The target is the DUF2218 domain-containing protein from Terasakiella pusilla.

Target sequence: MIGCHAIVKTEQASKYLQQLCKHFSHKIEVEYTPTAGLIKFPPAFCELKATPDSLTFYFETESTENQKVYQDVLESHLVRFAHKETLSFVWKEGAV

Starting binder sequence: SQARRNTREIERRSQKAFRKHYREFEREYRKLFREYLRGIIPNEREFRRKVREAERKMYNKFRDDLYEIYREILG

All structures here are computed, and every statement about binding comes from a prediction rather than a measurement.

## Design 1: N6S, I10Y

Both replacements fall in the binder's first helix, where N6 hydrogen-bonds to the backbone of target K27 and I10 rests on target P42. The modelled interface deteriorates sharply, and the binder can no longer be placed reliably. Serine may be too short to reach the backbone, or tyrosine too bulky beside the proline. The starting design remains the current lead.

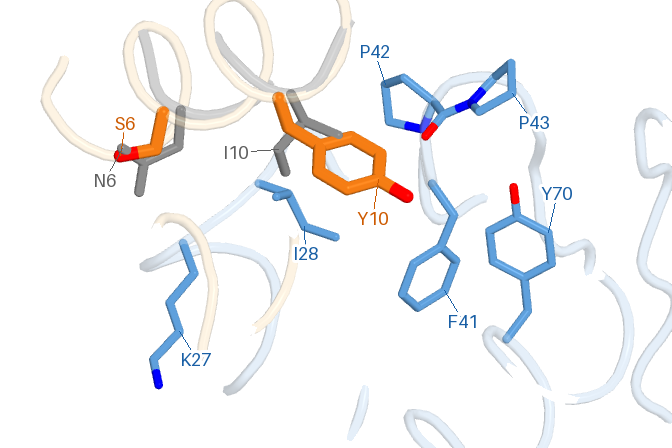
I10Y and N6S overlaid on the earlier pose near target K27, F41 and P42, with old side chains gray, new ones orange and target residues blue. Only one of the repeated predictions is pictured each time, with dashes for its possible hydrogen bonds; only those that persist from model to model count as bonds in the text.

## Design 2: R4Y, R63Y, L66D, Y70E

Binder R4 forms a salt bridge with target E29. In the second helix, R63 lies against target E65 and N66, and L66 against target N66, V69 and Y70. The binder's own Y70 meets target F41 and Y70 and hydrogen-bonds to the backbone of F41 and P42.

This design is far less likely to bind, by the model, and finds no dependable position. Putting carboxylates against a largely nonpolar surface is a plausible cause, though the replacements cannot be separated. None is kept.

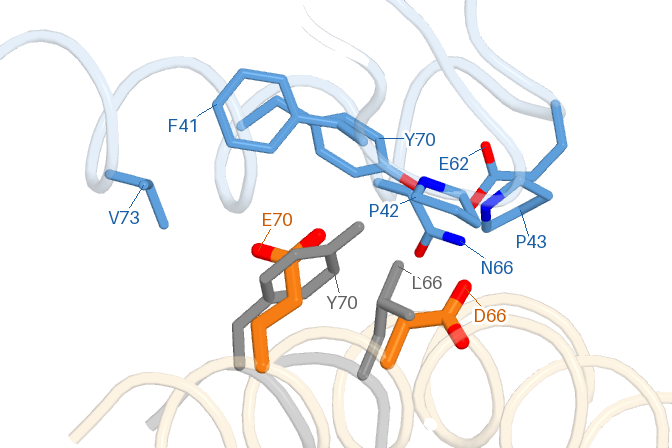
L66D and Y70E overlaid on the earlier pose, with target F41, P42, N66 and Y70.

## Design 3: Y59W, Y67R

In the second helix, binder Y59 sits against target S63 and E65, while Y67 touches target V69 and hydrogen-bonds to D72. The modelled interface improves, and this becomes the current lead.

W59 keeps the same partners. R67 still touches V69 but lacks the hydrogen bond, and binder L66 loses contact with V69. The contacts do not explain the gain, though a broader ring at 59 or a positive charge near target D72 could contribute.

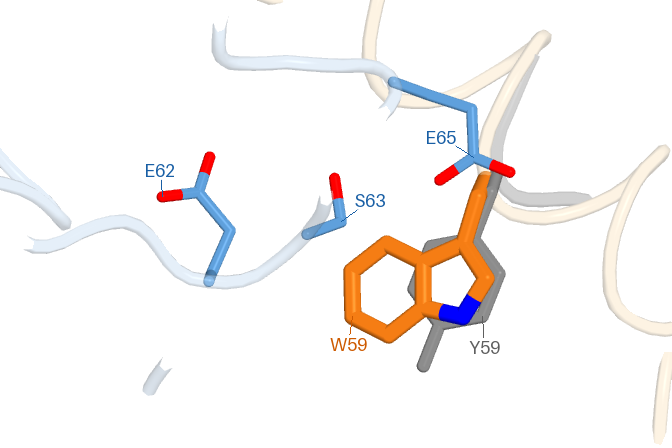
Y59W beside target E62, S63 and E65.

## Design 4: R45E, I73F

Binder R45, in the second helix, has no lasting contact with the target, and I73, near that helix's end, only grazes target K27. The model rates the pair more likely to bind, so both are carried forward.

E45 stays clear of the target and F73 remains marginal, but binder L74 gains contact with target I28. Any benefit may be indirect, through how the binder's end settles.

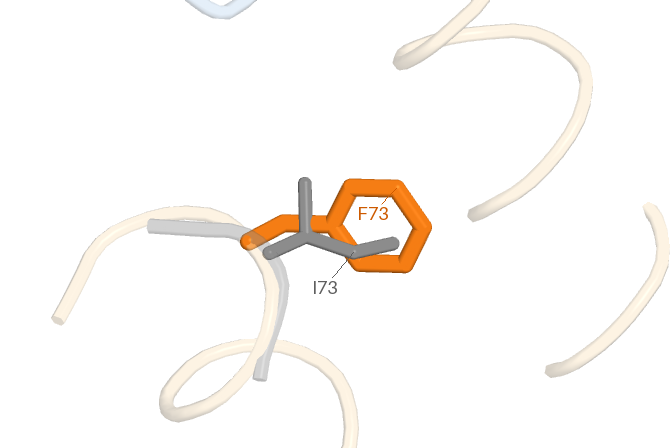
I73F, with no target residue close enough to be drawn.

## Design 5: R67N, Y70M

Binder R67 touches target V69, and binder Y70 combines aromatic contacts with hydrogen bonds to the backbone of target F41 and P42. A large deterioration of the modelled interface follows, and design 4 stays the current lead.

N67 still meets V69, and M70 contacts target F41, V69 and Y70, but methionine has no hydroxyl and the hydrogen bonds disappear. Binder L66 also trades target P43 and Y70 for V69. Losing the tyrosine is the likelier cause, since nonpolar contact cannot replace its polar anchoring.

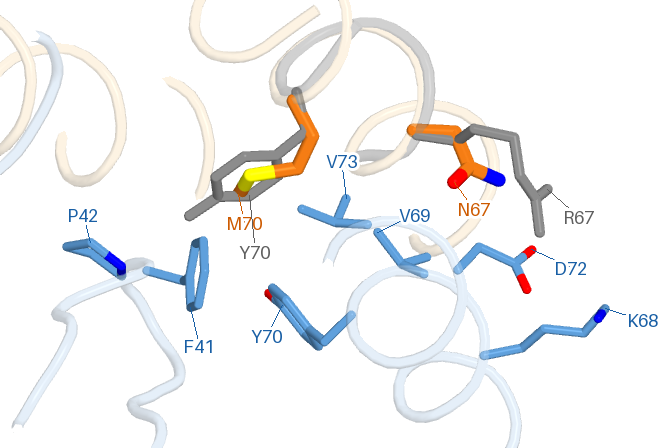
Y70M and R67N among target F41, P42, V69 and Y70.

## Design 6: R56H, F62D, L66F, Y70L

All four lie along the binder's second helix. R56 brushes target E65, F62 leans on target E62, L66 fits among target P43, N66 and Y70, and binder Y70 holds the backbone of target F41 and P42.

Binding becomes much less likely by the model, which yields no trustworthy placement. Leucine cannot make the tyrosine's hydrogen bonds, and phenylalanine may crowd the space at 66. The current lead is unchanged.

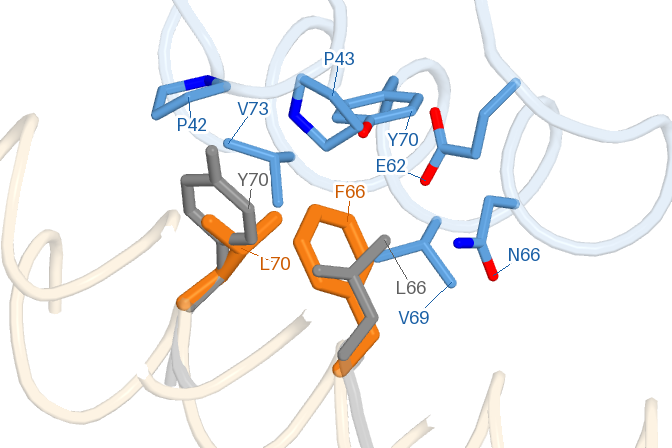
L66F and Y70L near target P42, P43, N66 and Y70.

## Design 7: G75P

G75, the binder's last residue, makes only glancing contact with target R80. With proline there, the modelled interface improves, giving a new current lead.

The backbone of P75 hydrogen-bonds to R80. Binder L74 gives up a backbone hydrogen bond to target K27 and gains contact with F41 and V73. Proline restricts backbone motion where glycine permits it, so it probably holds the tail with the leucine facing these nonpolar residues.

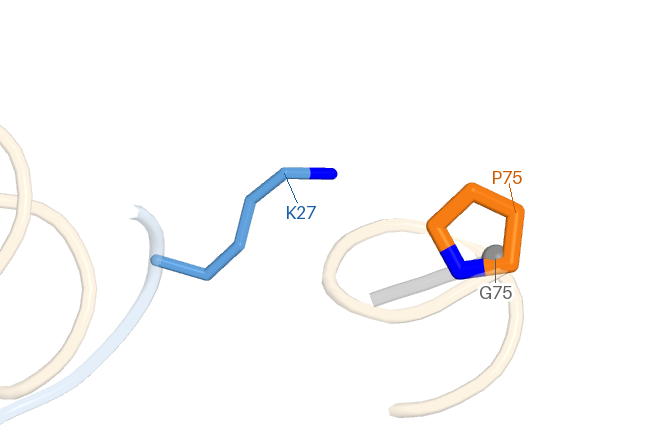
G75P, with target K27 drawn.

## Design 8: N6E, R67W

Binder N6 hydrogen-bonds to the backbone of target K27, and R67 rests on target V69. The result is less likely to bind, by the model, and is set aside.

E6 touches K27 without the hydrogen bond, W67 covers target V69 and D72, and binder L74 loses target I28. Asparagine's amide can donate to a backbone carbonyl whereas glutamate cannot, which may matter more than the tryptophan's added surface.

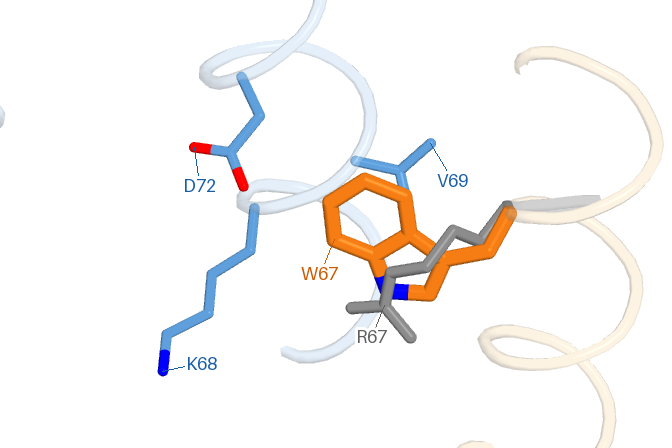
R67W next to target K68, V69 and D72.

## Design 9: E11W, K16R, F62E, R63Q

In the binder's first helix, E11 lies on target P42 and K16 has no regular partner. In the second, F62 touches target E62, and R63 touches target E65 and N66. Together the replacements improve the modelled interface, and all pass into the current lead.

W11 spans target P42 and P43, a pairing that suits an aromatic face, while R16 stays out of contact. Binder E62 hydrogen-bonds to target N66, and Q63 bonds to the backbone of target E65 while touching V69. Binder L66 regains V69, and target V73 now meets binder Y70 instead of L74. Wider proline coverage and the new hydrogen bonds could both help.

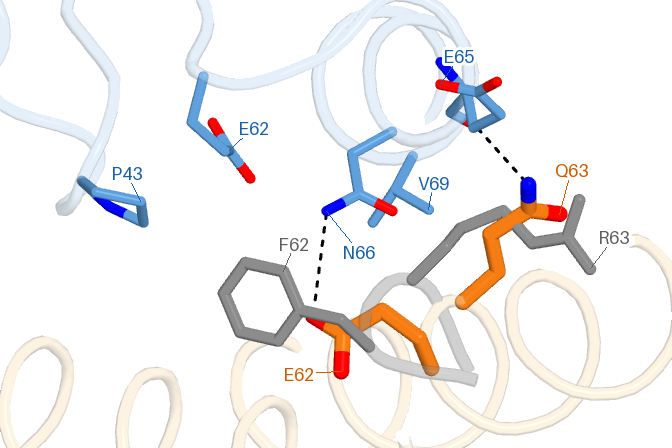
R63Q and F62E facing target E65, N66 and V69.

## Design 10: R4E, S14A, N43D, Q63R

Binder R4 touches target E29, S14 skims target P42 and P43, and N43 sits in a loop without a steady partner. Q63 bonds to the backbone of target E65. The modelled interface deteriorates, leaving design 9 as the current lead.

A14 and D43 contribute little contact. R63 touches target E65 and N66 and bonds through its backbone to N66, but the bond to E65 is gone. That loss may count, as may the like charges of binder E4 and target E29, which remain in contact.

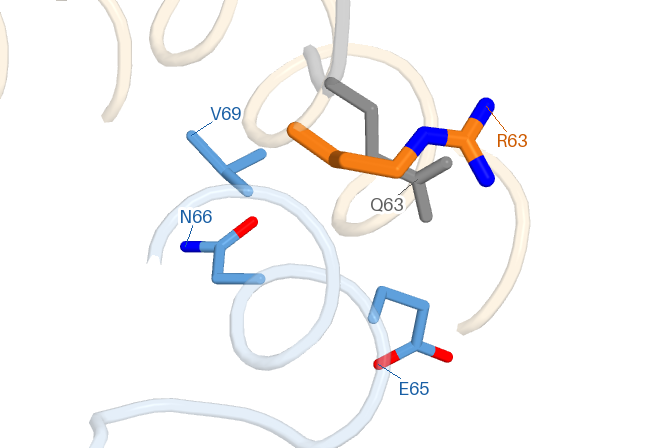
Q63R beside target E65, N66 and V69.

## Design 11: A3L, E62D

Binder A3, early in the first helix, sits against target I28, and binder E62 hydrogen-bonds to target N66. By the model, the chance of binding falls steeply, and no convincing complex emerges. Leucine may not fit where alanine does, or the shorter aspartate may fall short of N66. Both are dropped.

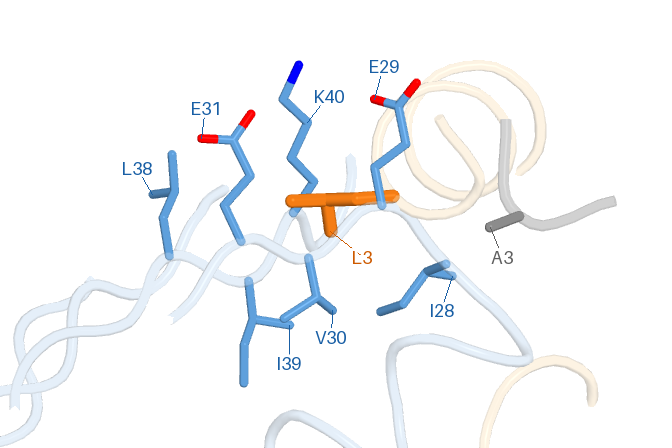
A3L overlaid on the earlier pose near target I28, E29 and V30.

## Design 12: Y70E, P75I

Binder Y70 bonds to the backbone of target F41 and P42 while touching target F41, Y70 and V73. P75 bonds through its backbone to target R80. The modelled interface deteriorates severely, with the binder's position left uncertain. Glutamate would bring charge into a nonpolar site, and isoleucine would relax the tail. The current lead stands.

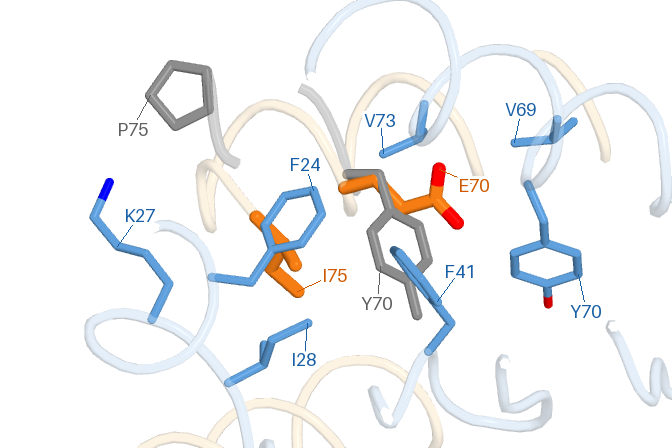
Y70E and P75I overlaid on the earlier pose, with target F24, K27, F41 and V73.

## Design 13: L66M, P75Y

Binder L66 nestles against target N66, V69 and Y70, and P75 links the tail to target R80. The model finds this design much less likely to bind, and it is not retained.

M66 keeps V69 and Y70 but loses N66, and binder Q63 no longer lies against target E65. Y75 touches target V73 and H77 and bonds to the V73 backbone, without the link to R80. Leucine's branched shape and proline's rigidity may be worth more than these new contacts.

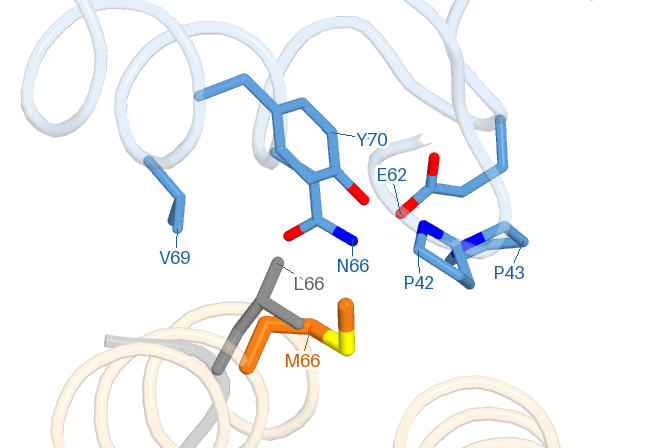
L66M among target N66, V69 and Y70.

## Design 14: E62Q

Binder E62 hydrogen-bonds to target N66. Exchanging its carboxylate for an amide makes the modelled interface deteriorate, so glutamate stays.

Q62 hardly reaches N66, and the hydrogen bond is lost. Since the side chains are nearly the same size, this lone replacement suggests that the charged group, a stronger hydrogen-bond acceptor, is what suits the asparagine.

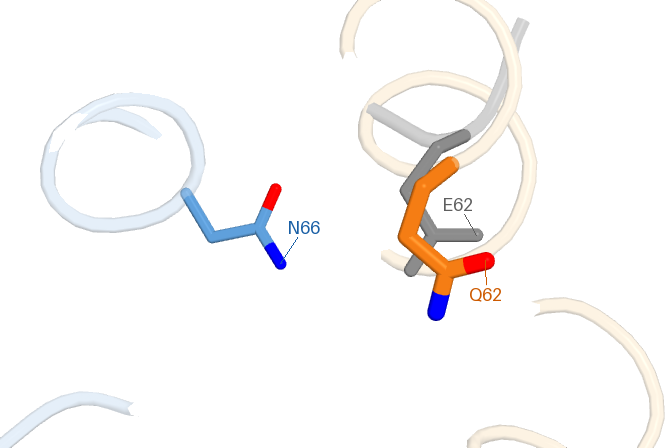
E62Q beside target N66.

## Design 15: R4N, T7V, L66M, F73Y

Binder R4 touches target E29, and T7 bonds to the E29 backbone while contacting E29, K40 and P42. L66 meets target N66, V69 and Y70, and F73 grazes target K27.

Predicted binding is far less likely, and the model settles on no reliable arrangement. Valine resembles threonine in shape but lacks its hydroxyl, and methionine at 66 already appears in design 13, so either could be responsible. The current lead holds.

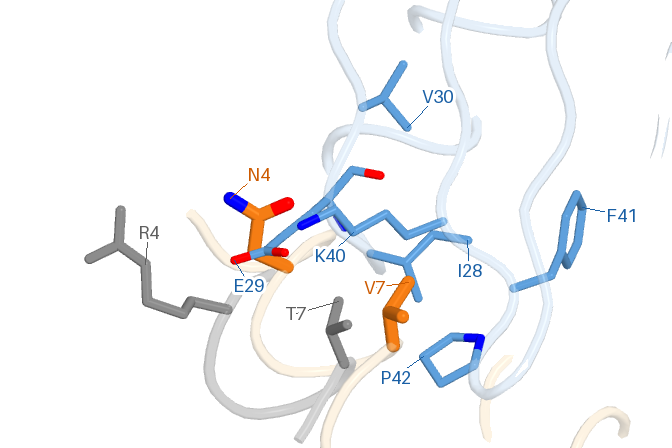
T7V and R4N overlaid on the earlier pose near target E29, K40 and P42.

## Design 16: T7S, E62F, Q63R, Y70L

Each of these binder residues makes a hydrogen bond: T7 to the backbone of target E29, E62 to target N66, Q63 to the backbone of target E65, and Y70 to that of target F41 and P42. The modelled interface deteriorates greatly, and the replacements are discarded.

S7 keeps its bond but loses threonine's other contacts. F62, R63 and L70 touch the target without hydrogen bonds, and L70 misses F41. Binder I10 also leaves target P42, and W11 leaves P43. The loss probably reflects a loosened grip around these prolines along with the missing bonds.

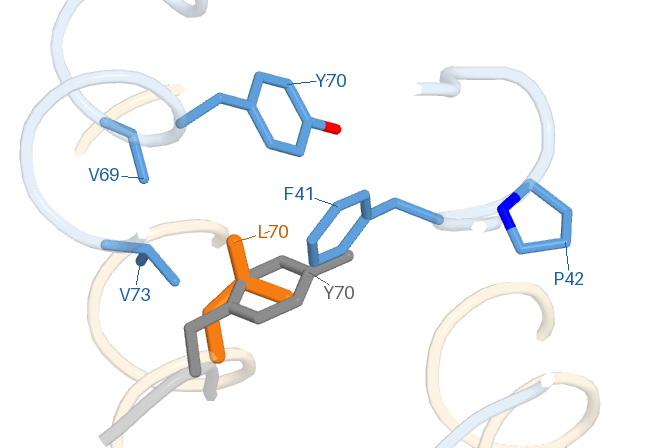
Y70L with target F41, P42, Y70 and V73.

## What the predictions favor

Design 9 is the best overall and is far more likely to bind, by the model, than the starting design. It carries E11W, K16R, R45E, Y59W, F62E, R63Q, Y67R, I73F and G75P.

Final binder sequence: SQARRNTREIWRRSQRAFRKHYREFEREYRKLFREYLRGIIPNEEEFRRKVREAERKMWNKEQDDLREIYREFLP

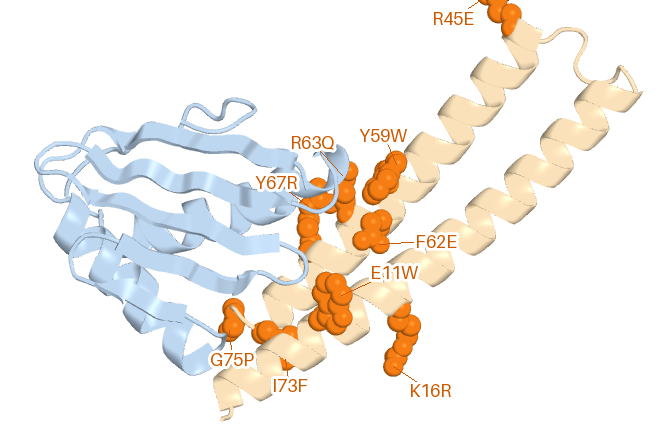
The final complex, with the target pale blue, the binder pale orange and side chains that differ from the start as orange spheres.

The predictions favor a nonpolar core secured by hydrogen bonds, many to the target's backbone. Binder Y70 supplies both, with a ring against target F41, Y70 and V73 and a hydroxyl for the F41 and P42 backbone. Leucines at binder positions 66 and 74 cover neighbouring nonpolar surface. Every design replacing binder L66 or Y70 fares far worse, although always with other replacements present.

The clearest single-residue evidence supports glutamate at binder position 62, facing target N66, and proline at 75, holding the tail by target R80. With less certainty, the first helix favors a small residue at 3, hydrogen-bond donors N6 and T7, and I10 and W11 over the target's prolines. In the second helix, W59, Q63 and R67 line target S63, E65 and V69.

The predictions argue against acidic residues in the nonpolar core or beside target E29, extra bulk at binder positions 3, 10 and 66, and giving up these hydrogen bonds for nonpolar contact alone.